# Reading the interface of a minibinder and a hemerythrin-like protein

The target is a hemerythrin-like domain-containing protein from Tissierellia bacterium.

Target sequence: MENKSYTDIINEIVSTNHKYLLSEMPEIARLSSTVLRVHGREHRELRDVHRLFNNTKTVLEQDLIMKEVDIFPYIKMYERKPDDKLLEEIKFNLEELEKDYNEIENNLKELREITNDYTAPDDGCQTYEKTFEKLEEFEGIVLENIKLERSMYSKLK

Starting binder: MSIREQHIQFMRDWFKENPNASSVDFFIKHGRKHFRDFYFVLGYKFSEFEQLVDDVYEEVRRAR

Structure prediction before any mutation:
Amino acid sequence: MENKSYTDIINEIVSTNHKYLLSEMPEIARLSSTVLRVHGREHRELRDVHRLFNNTKTVLEQDLIMKEVDIFPYIKMYERKPDDKLLEEIKFNLEELEKDYNEIENNLKELREITNDYTAPDDGCQTYEKTFEKLEEFEGIVLENIKLERSMYSKLK
Amino acid sequence: MSIREQHIQFMRDWFKENPNASSVDFFIKHGRKHFRDFYFVLGYKFSEFEQLVDDVYEEVRRAR
Repeated sequence: MENKSYTDIINEIVSTNHKYLLSEMPEIARLSSTVLRVHGREHRELRDVHRLFNNTKTVLEQDLIMKEVDIFPYIKMYERKPDDKLLEEIKFNLEELEKDYNEIENNLKELREITNDYTAPDDGCQTYEKTFEKLEEFEGIVLENIKLERSMYSKLK
Repeated sequence: MSIREQHIQFMRDWFKENPNASSVDFFIKHGRKHFRDFYFVLGYKFSEFEQLVDDVYEEVRRAR
């Protein structure tokens, strides 16, 4: 990553991280709903798990589209056609994204706290365990993606 | 007029009215609005949209 162009970094993010997250989020949403339906009476925190995940999914889906349509194409253009006004416009749009990243990080922090570090309870079934495993994997991928993107954005001059 | 033709006519008029502007100036000022329609409605990749804008820019520039 260290010597890759912005275009190469962006293409990798879109082809790997974004594609993976979009394919996984519907499955995690389904699992979180199933666990809530089956175990929600005995484990009332599952309502908050479902809410926090689905809120995060909604914000992330909007941000993935905004990045692919409104931000990344213009970063790629800037790399080929440097222009100070173009850079200012890119930076302005990145401010809104950063607010969303703070919200996503806060939601993921709360999600980890209410799940006790994604530890299924002793009376949980295999679906409960799988849901928490997928939530932890999702958290890791999202946080690494945000870290990669922030590193790239900080280098825009 | 089709959606595509409406956007292309807007581009022609804009470049005629702004003879000192580059195609990059169009992207800065109008690109997002126009690309959203091209992407979501017309199925364009950004590279295809960029080429179209550049083509219209050169068309207007050559006609000066």

All structures here are computer models, and the binding outcomes are predicted from them rather than measured.

## The binder's tail and second helix

R64Q changes the binder's C-terminal residue, which has no lasting contact with the target. Does it make a weaker or stronger partner?

Prediction: stronger, it appears. Q64 makes no lasting contact either, so the interface does not explain the gain. R64Q joins the baseline, the best design so far.

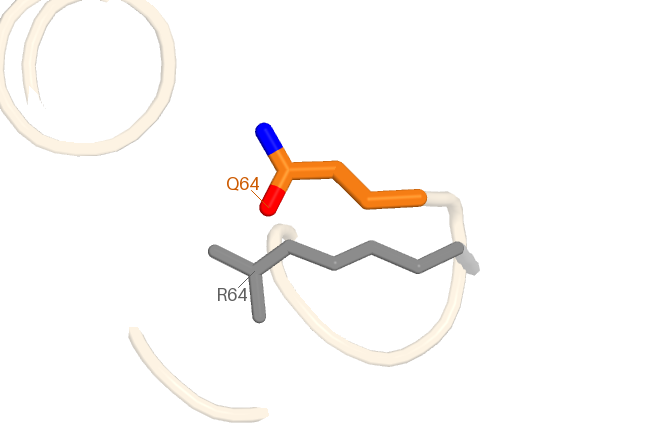
R64Q has no target residue near enough to draw; close-ups show old side chains in gray, new ones in orange and target residues in blue. These views use one predicted model apiece and draw its polar contacts as dashes; the description keeps to bonds found in a majority of the models.

Binder F27, on helix 2, rests against target Y74 and M77. Would F27Y tighten or loosen the grip?

Prediction: loosen it greatly. Y27 touches the same residues, so the contacts leave the loss unexplained. Perhaps this greasy spot cannot accommodate the added hydroxyl. The baseline keeps F27.

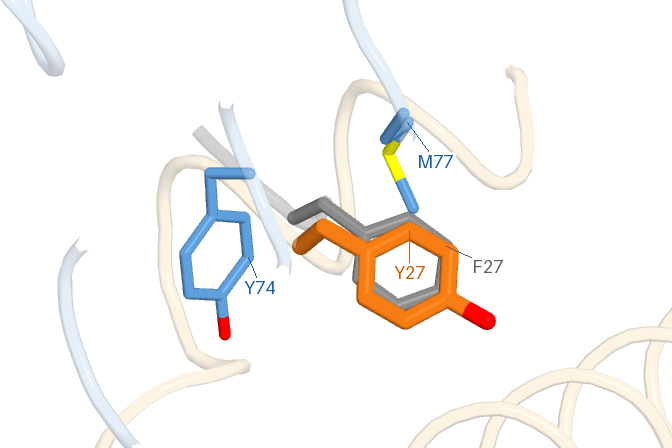
F27Y beside target Y74 and M77.

Farther along helix 2, binder R36 forms a salt bridge with target D70. Does R36L improve binding?

Prediction: no, it binds worse. L36 leans on target V69 but cannot pair with D70, and that nonpolar contact seems a poor trade for the charge pair. R36 stays.

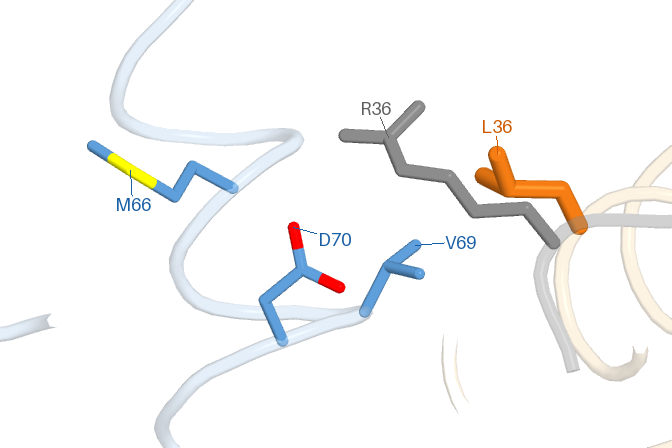
R36L with target M66, V69 and D70.

Binder V24 touches target K81, D83 and L86, while binder F27 meets target Y74 and M77. Might V24A+F27V make this a weaker binder?

Prediction: yes, much weaker. The model finds no reliable docking arrangement. Shrinking both side chains probably removes too much packing, though their shares cannot be separated. Neither substitution is kept.

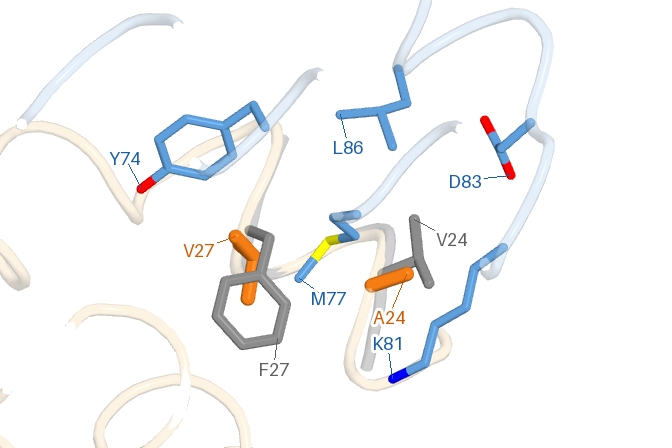
V24A+F27V laid onto the baseline's pose, with target Y74, M77, K81, D83 and L86.

## The target's surface from M77 to N93

On helix 3, binder E50 lies against target M77 and forms salt bridges with target R80 and K81. Is the E50Q candidate a weaker or stronger partner?

Prediction: far weaker. Q50 only grazes M77 and R80, and binder V24 loses its contacts too. Glutamine is about the size of glutamate but neutral, which suggests that the negative charge anchors this edge. E50 stays.

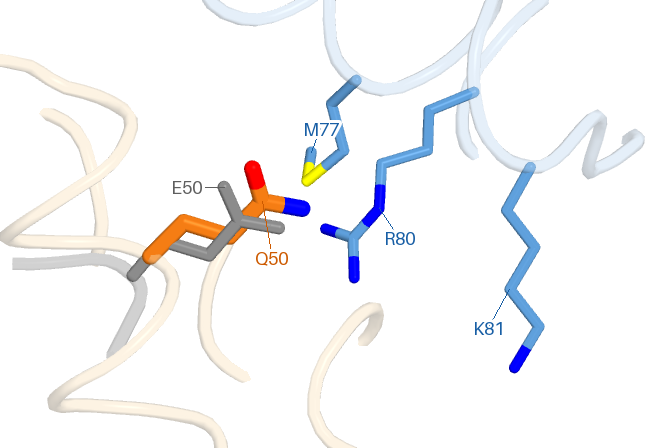
E50Q near target M77, R80 and K81.

Binder V24 sits against target K81, D83 and L86, and binder Y39 against target V69. Would V24I+Y39L tighten or loosen the hold?

Prediction: tighten it. I24 touches target M77, D83 and L86, while L39 still meets V69. Binder I28 also reaches target E89, and binder R32 gains a hydrogen bond to the backbone of target D70. Isoleucine's extra carbon may fill the space by M77, but either substitution could be responsible. Both enter the baseline.

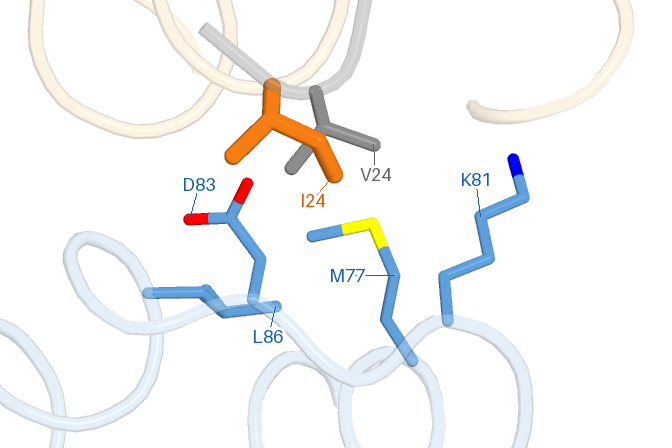
V24I among target M77, K81, D83 and L86.

Binder I28 covers target K85, L86 and E89. Binder R32 lies along target Y74, hydrogen-bonds to D70's backbone and forms a salt bridge with target E89. Does I28V+R32E help binding?

Prediction: no, it binds much worse. V28 loses K85. E32 gains a hydrogen bond to target N93 but puts a negative charge near the acidic D70 and E89. Repulsion is a likely cause, although the smaller valine may contribute. The pair is dropped.

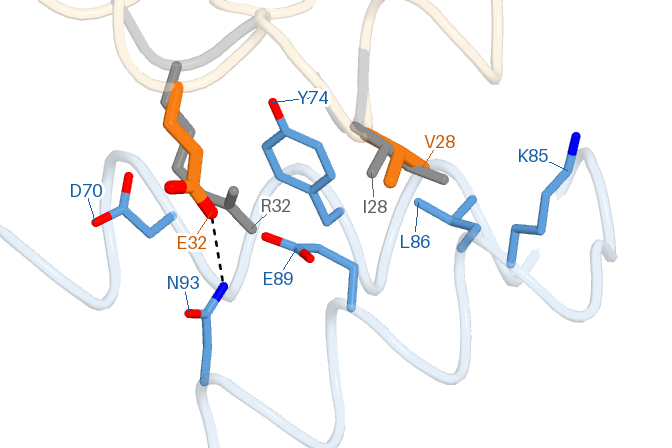
I28V+R32E with target D70, Y74, K85, L86, E89 and N93.

Binder D25 pairs with target K85, and binder F46, on helix 3, nestles against target P73, Y74 and M77. Could D25K+F46L weaken binding?

Prediction: yes, severely, leaving no dependable modelled pose. A lysine facing K85 would be repelled, and leucine offers less surface than an aromatic ring, so either change could do harm. The baseline stands.

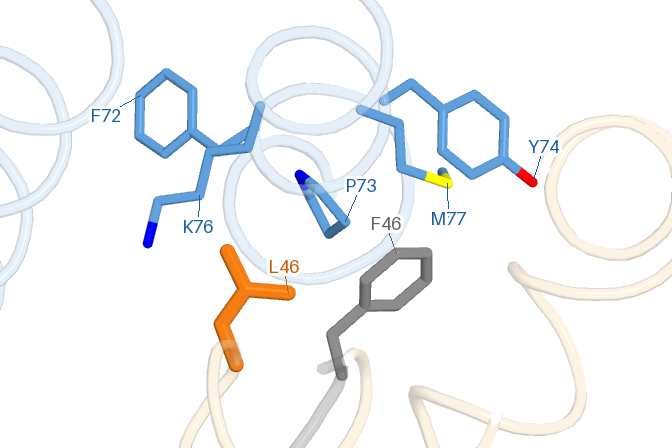
F46L with target F72, P73, Y74, K76 and M77.

## Around target V69, Y74 and K85

Binder F27 lies on target Y74 and M77, and binder L39 on target V69. Does F27Y+L39V give a weaker or stronger partner?

Prediction: much weaker, it appears. Y27 keeps a backbone hydrogen bond to Y74 but no longer packs against it, and V39 has no lasting contact. F27Y already fared badly alone, so this says little about valine at 39. Neither is retained.

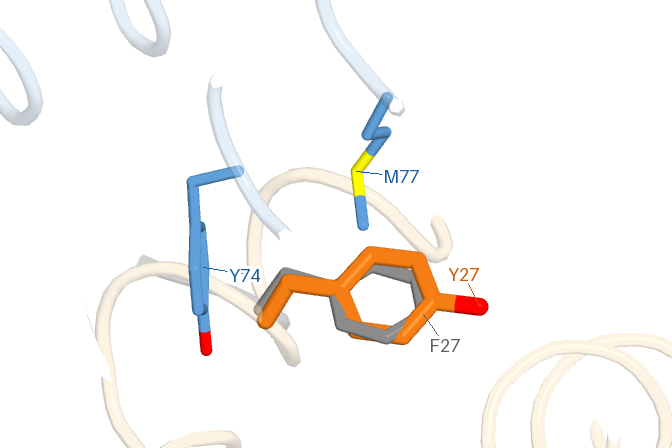
F27Y next to target Y74 and M77.

In the present baseline, binder R36 touches target V69 as well as pairing with target D70. Would R36G tighten or loosen the grip?

Prediction: loosen it sharply. G36 holds neither partner, and binder R32 loses its hydrogen bond to D70's backbone. Leucine here at least offered packing, whereas glycine offers none and may also destabilize the helix. R36 remains.

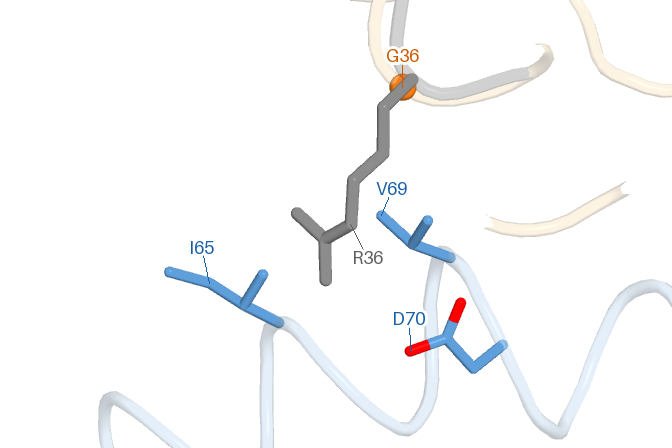
R36G with target I65, V69 and D70.

The ring of binder F46 contacts target P73, Y74 and M77. Does F46Y make the binder bind better?

Prediction: no, far worse. Y46 keeps P73 and M77 but loses Y74. As at binder position 27, an added hydroxyl seems to upset a close nonpolar fit. The baseline keeps F46.

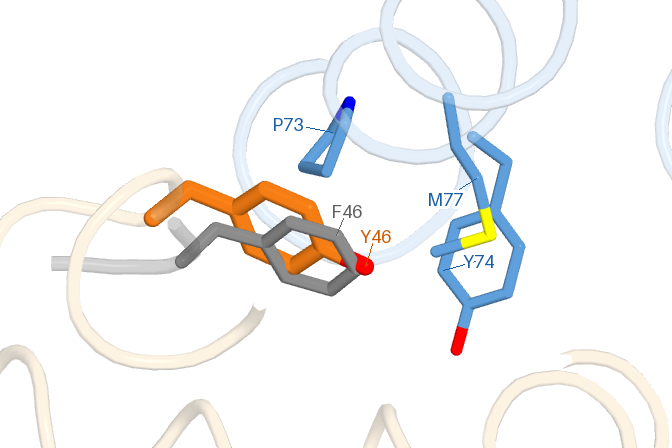
F46Y against target P73, Y74 and M77.

Binder D25 has one partner, target K85, which it holds in a salt bridge. Might D25V make a weaker binder?

Prediction: yes, much weaker. V25 finds no lasting contact, so the lost charge pair is the likely reason. This also suggests that D25K could have hurt even without F46L. D25 stays.

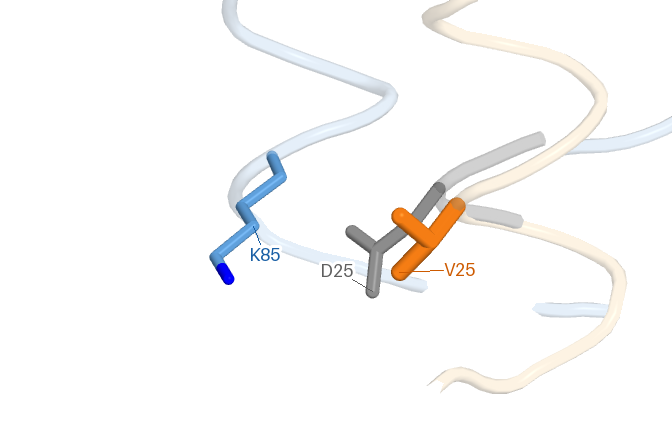
D25V near target K85.

Binder F27 rests on target Y74 and M77, and one helical turn away, binder G31 just brushes Y74. Is F27W+G31A a weaker or stronger partner?

Prediction: far weaker. The model cannot place this candidate with confidence. Both substitutions add bulk beside Y74, so crowding is plausible, though neither can be singled out. Both are discarded.

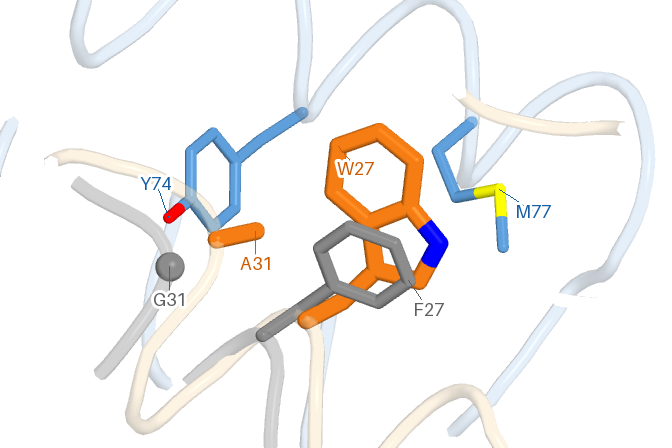
F27W+G31A with target Y74 and M77.

## The third helix and its neighbors

Binder S47, on helix 3, has no regular contact with the target. Would S47D tighten or loosen the grip?

Prediction: neither, likely. D47 only skims target R80, apparently too little for the opposite charges to form a useful pair. The baseline is unchanged.

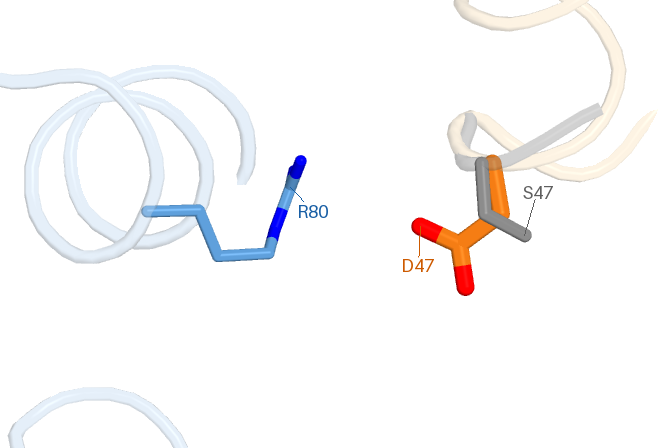
S47D near target R80.

Binder R36 engages target V69 and D70, while binder F46 engages target P73, Y74 and M77. Does R36Y+F46L raise binding?

Prediction: no, it falls steeply. Y36 hardly reaches V69 and gives up the D70 salt bridge. L46 touches target P73 and K76, leaving Y74 and M77, and binder E50 loses its bridge to target K81. Although binder R32 now pairs with D70, that apparently cannot offset so many losses. Neither substitution is kept.

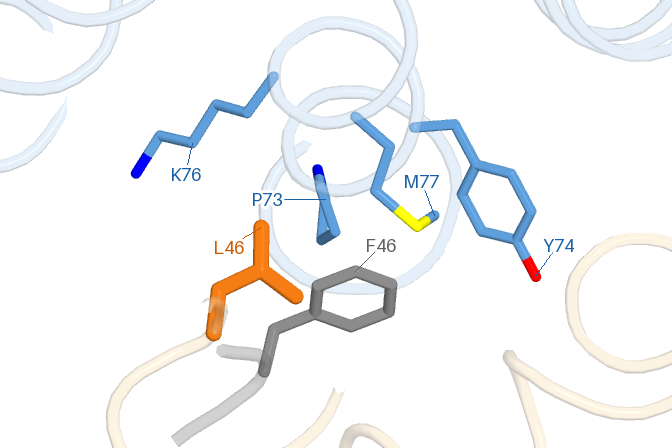
F46L with target P73, Y74, K76 and M77.

## The stretch facing target D70, L86 and E89

Binder R32 spans target D70, Y74 and E89, with a hydrogen bond to D70's backbone and a salt bridge to E89. Could R32Y weaken the binder?

Prediction: yes, considerably. Y32 still touches all three and hydrogen-bonds to E89 and target N93, but the salt bridge and the hydrogen bonds to D70 and Y74 are gone. The long, rigid side chain may be badly shaped for bonding to both acidic residues. R32 stays.

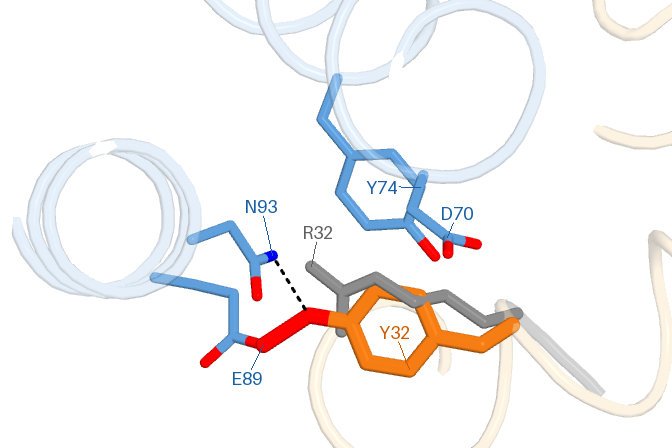
R32Y among target D70, Y74, E89 and N93.

Binder I28 lies across target K85, L86 and E89. Is the I28S candidate a weaker or stronger partner?

Prediction: weaker, it appears. S28 reaches only K85. A small polar side chain presumably cannot cover L86 and the carbon chain of E89 as isoleucine does. I28 is retained.

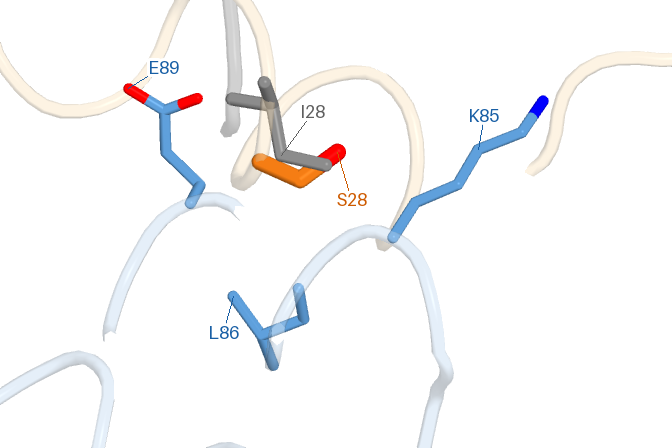
I28S with target K85, L86 and E89.

Binder S23 makes no lasting contact, while its neighbor I24 touches target M77, D83 and L86. Would S23A+I24L tighten or loosen the hold?

Prediction: loosen it a great deal. A23 stays clear of the target, L24 loses L86, and binder F27 stops packing against target Y74. Leucine's different branching may fit poorly, or the serine may help stabilize the start of helix 2. The baseline keeps both residues.

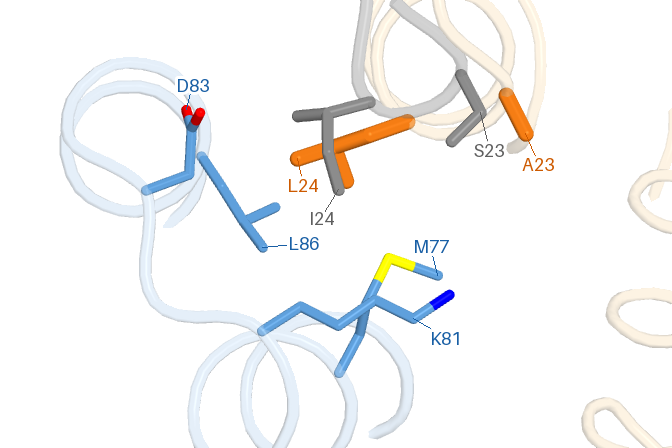
S23A+I24L with target M77, K81, D83 and L86.

Binder I3, on helix 1, has no lasting target contact, while binder R32 bonds to target D70, Y74 and E89. Does I3L+R32H improve binding?

Prediction: yes, binding goes up. L3 makes no lasting contact either. H32 gives up the salt bridge but hydrogen-bonds to both D70 and E89 and keeps the backbone bond to Y74, while binder F40 gains contact with target V69. Histidine's compact ring may link the two acids in a way tyrosine cannot, though I3L could contribute indirectly. Both substitutions join the baseline.

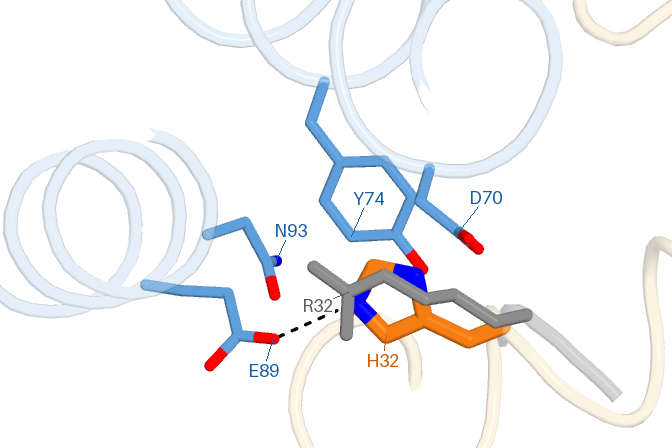
R32H with target D70, Y74, E89 and N93.

## What the target asks of a binder

The best design carries I3L+V24I+R32H+Y39L+R64Q. It is predicted to bind far better than the starting binder, and its interface is modelled with confidence.

Final binder: MSLREQHIQFMRDWFKENPNASSIDFFIKHGHKHFRDFLFVLGYKFSEFEQLVDDVYEEVRRAQ

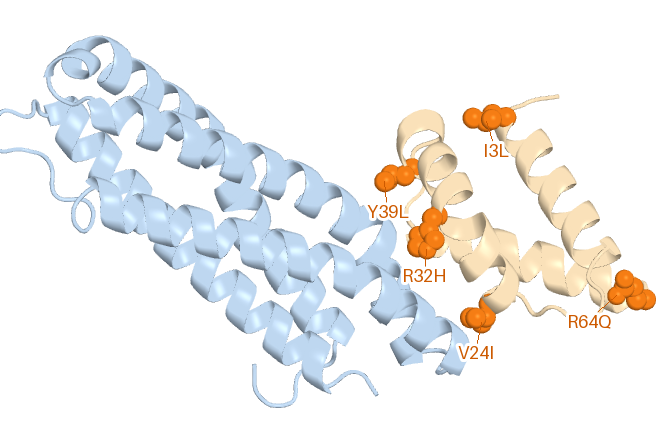
The whole final complex, with the target in pale blue, the binder in pale orange and side chains that differ from the start as orange spheres.

The predictions favor a nonpolar center, with phenylalanines at binder positions 27 and 46 against target Y74 and M77. Tyrosine fares badly at either, as does every combination that puts a smaller or larger residue there. Nearby, they favor isoleucine at binder 28 over target K85, L86 and E89. Isoleucine at 24 and leucine at 39 are supported only as a pair. Binder F35 and F40 cover target V69 in the final model, but neither was varied.

Around that center, the models favor complementary charges: binder D25 for target K85, binder R36 for target D70, and binder E50 for target R80 and K81. The untested binder D54 also pairs with K81. Between target D70 and E89, binder position 32 appears to need a side chain that can bond to both, with histidine, tested alongside I3L, in the best design.

The predictions argue against neutralizing the salt bridges at binder 25, 36 and 50, facing a target charge with a like one, and adding bulk or hydroxyl groups around target Y74.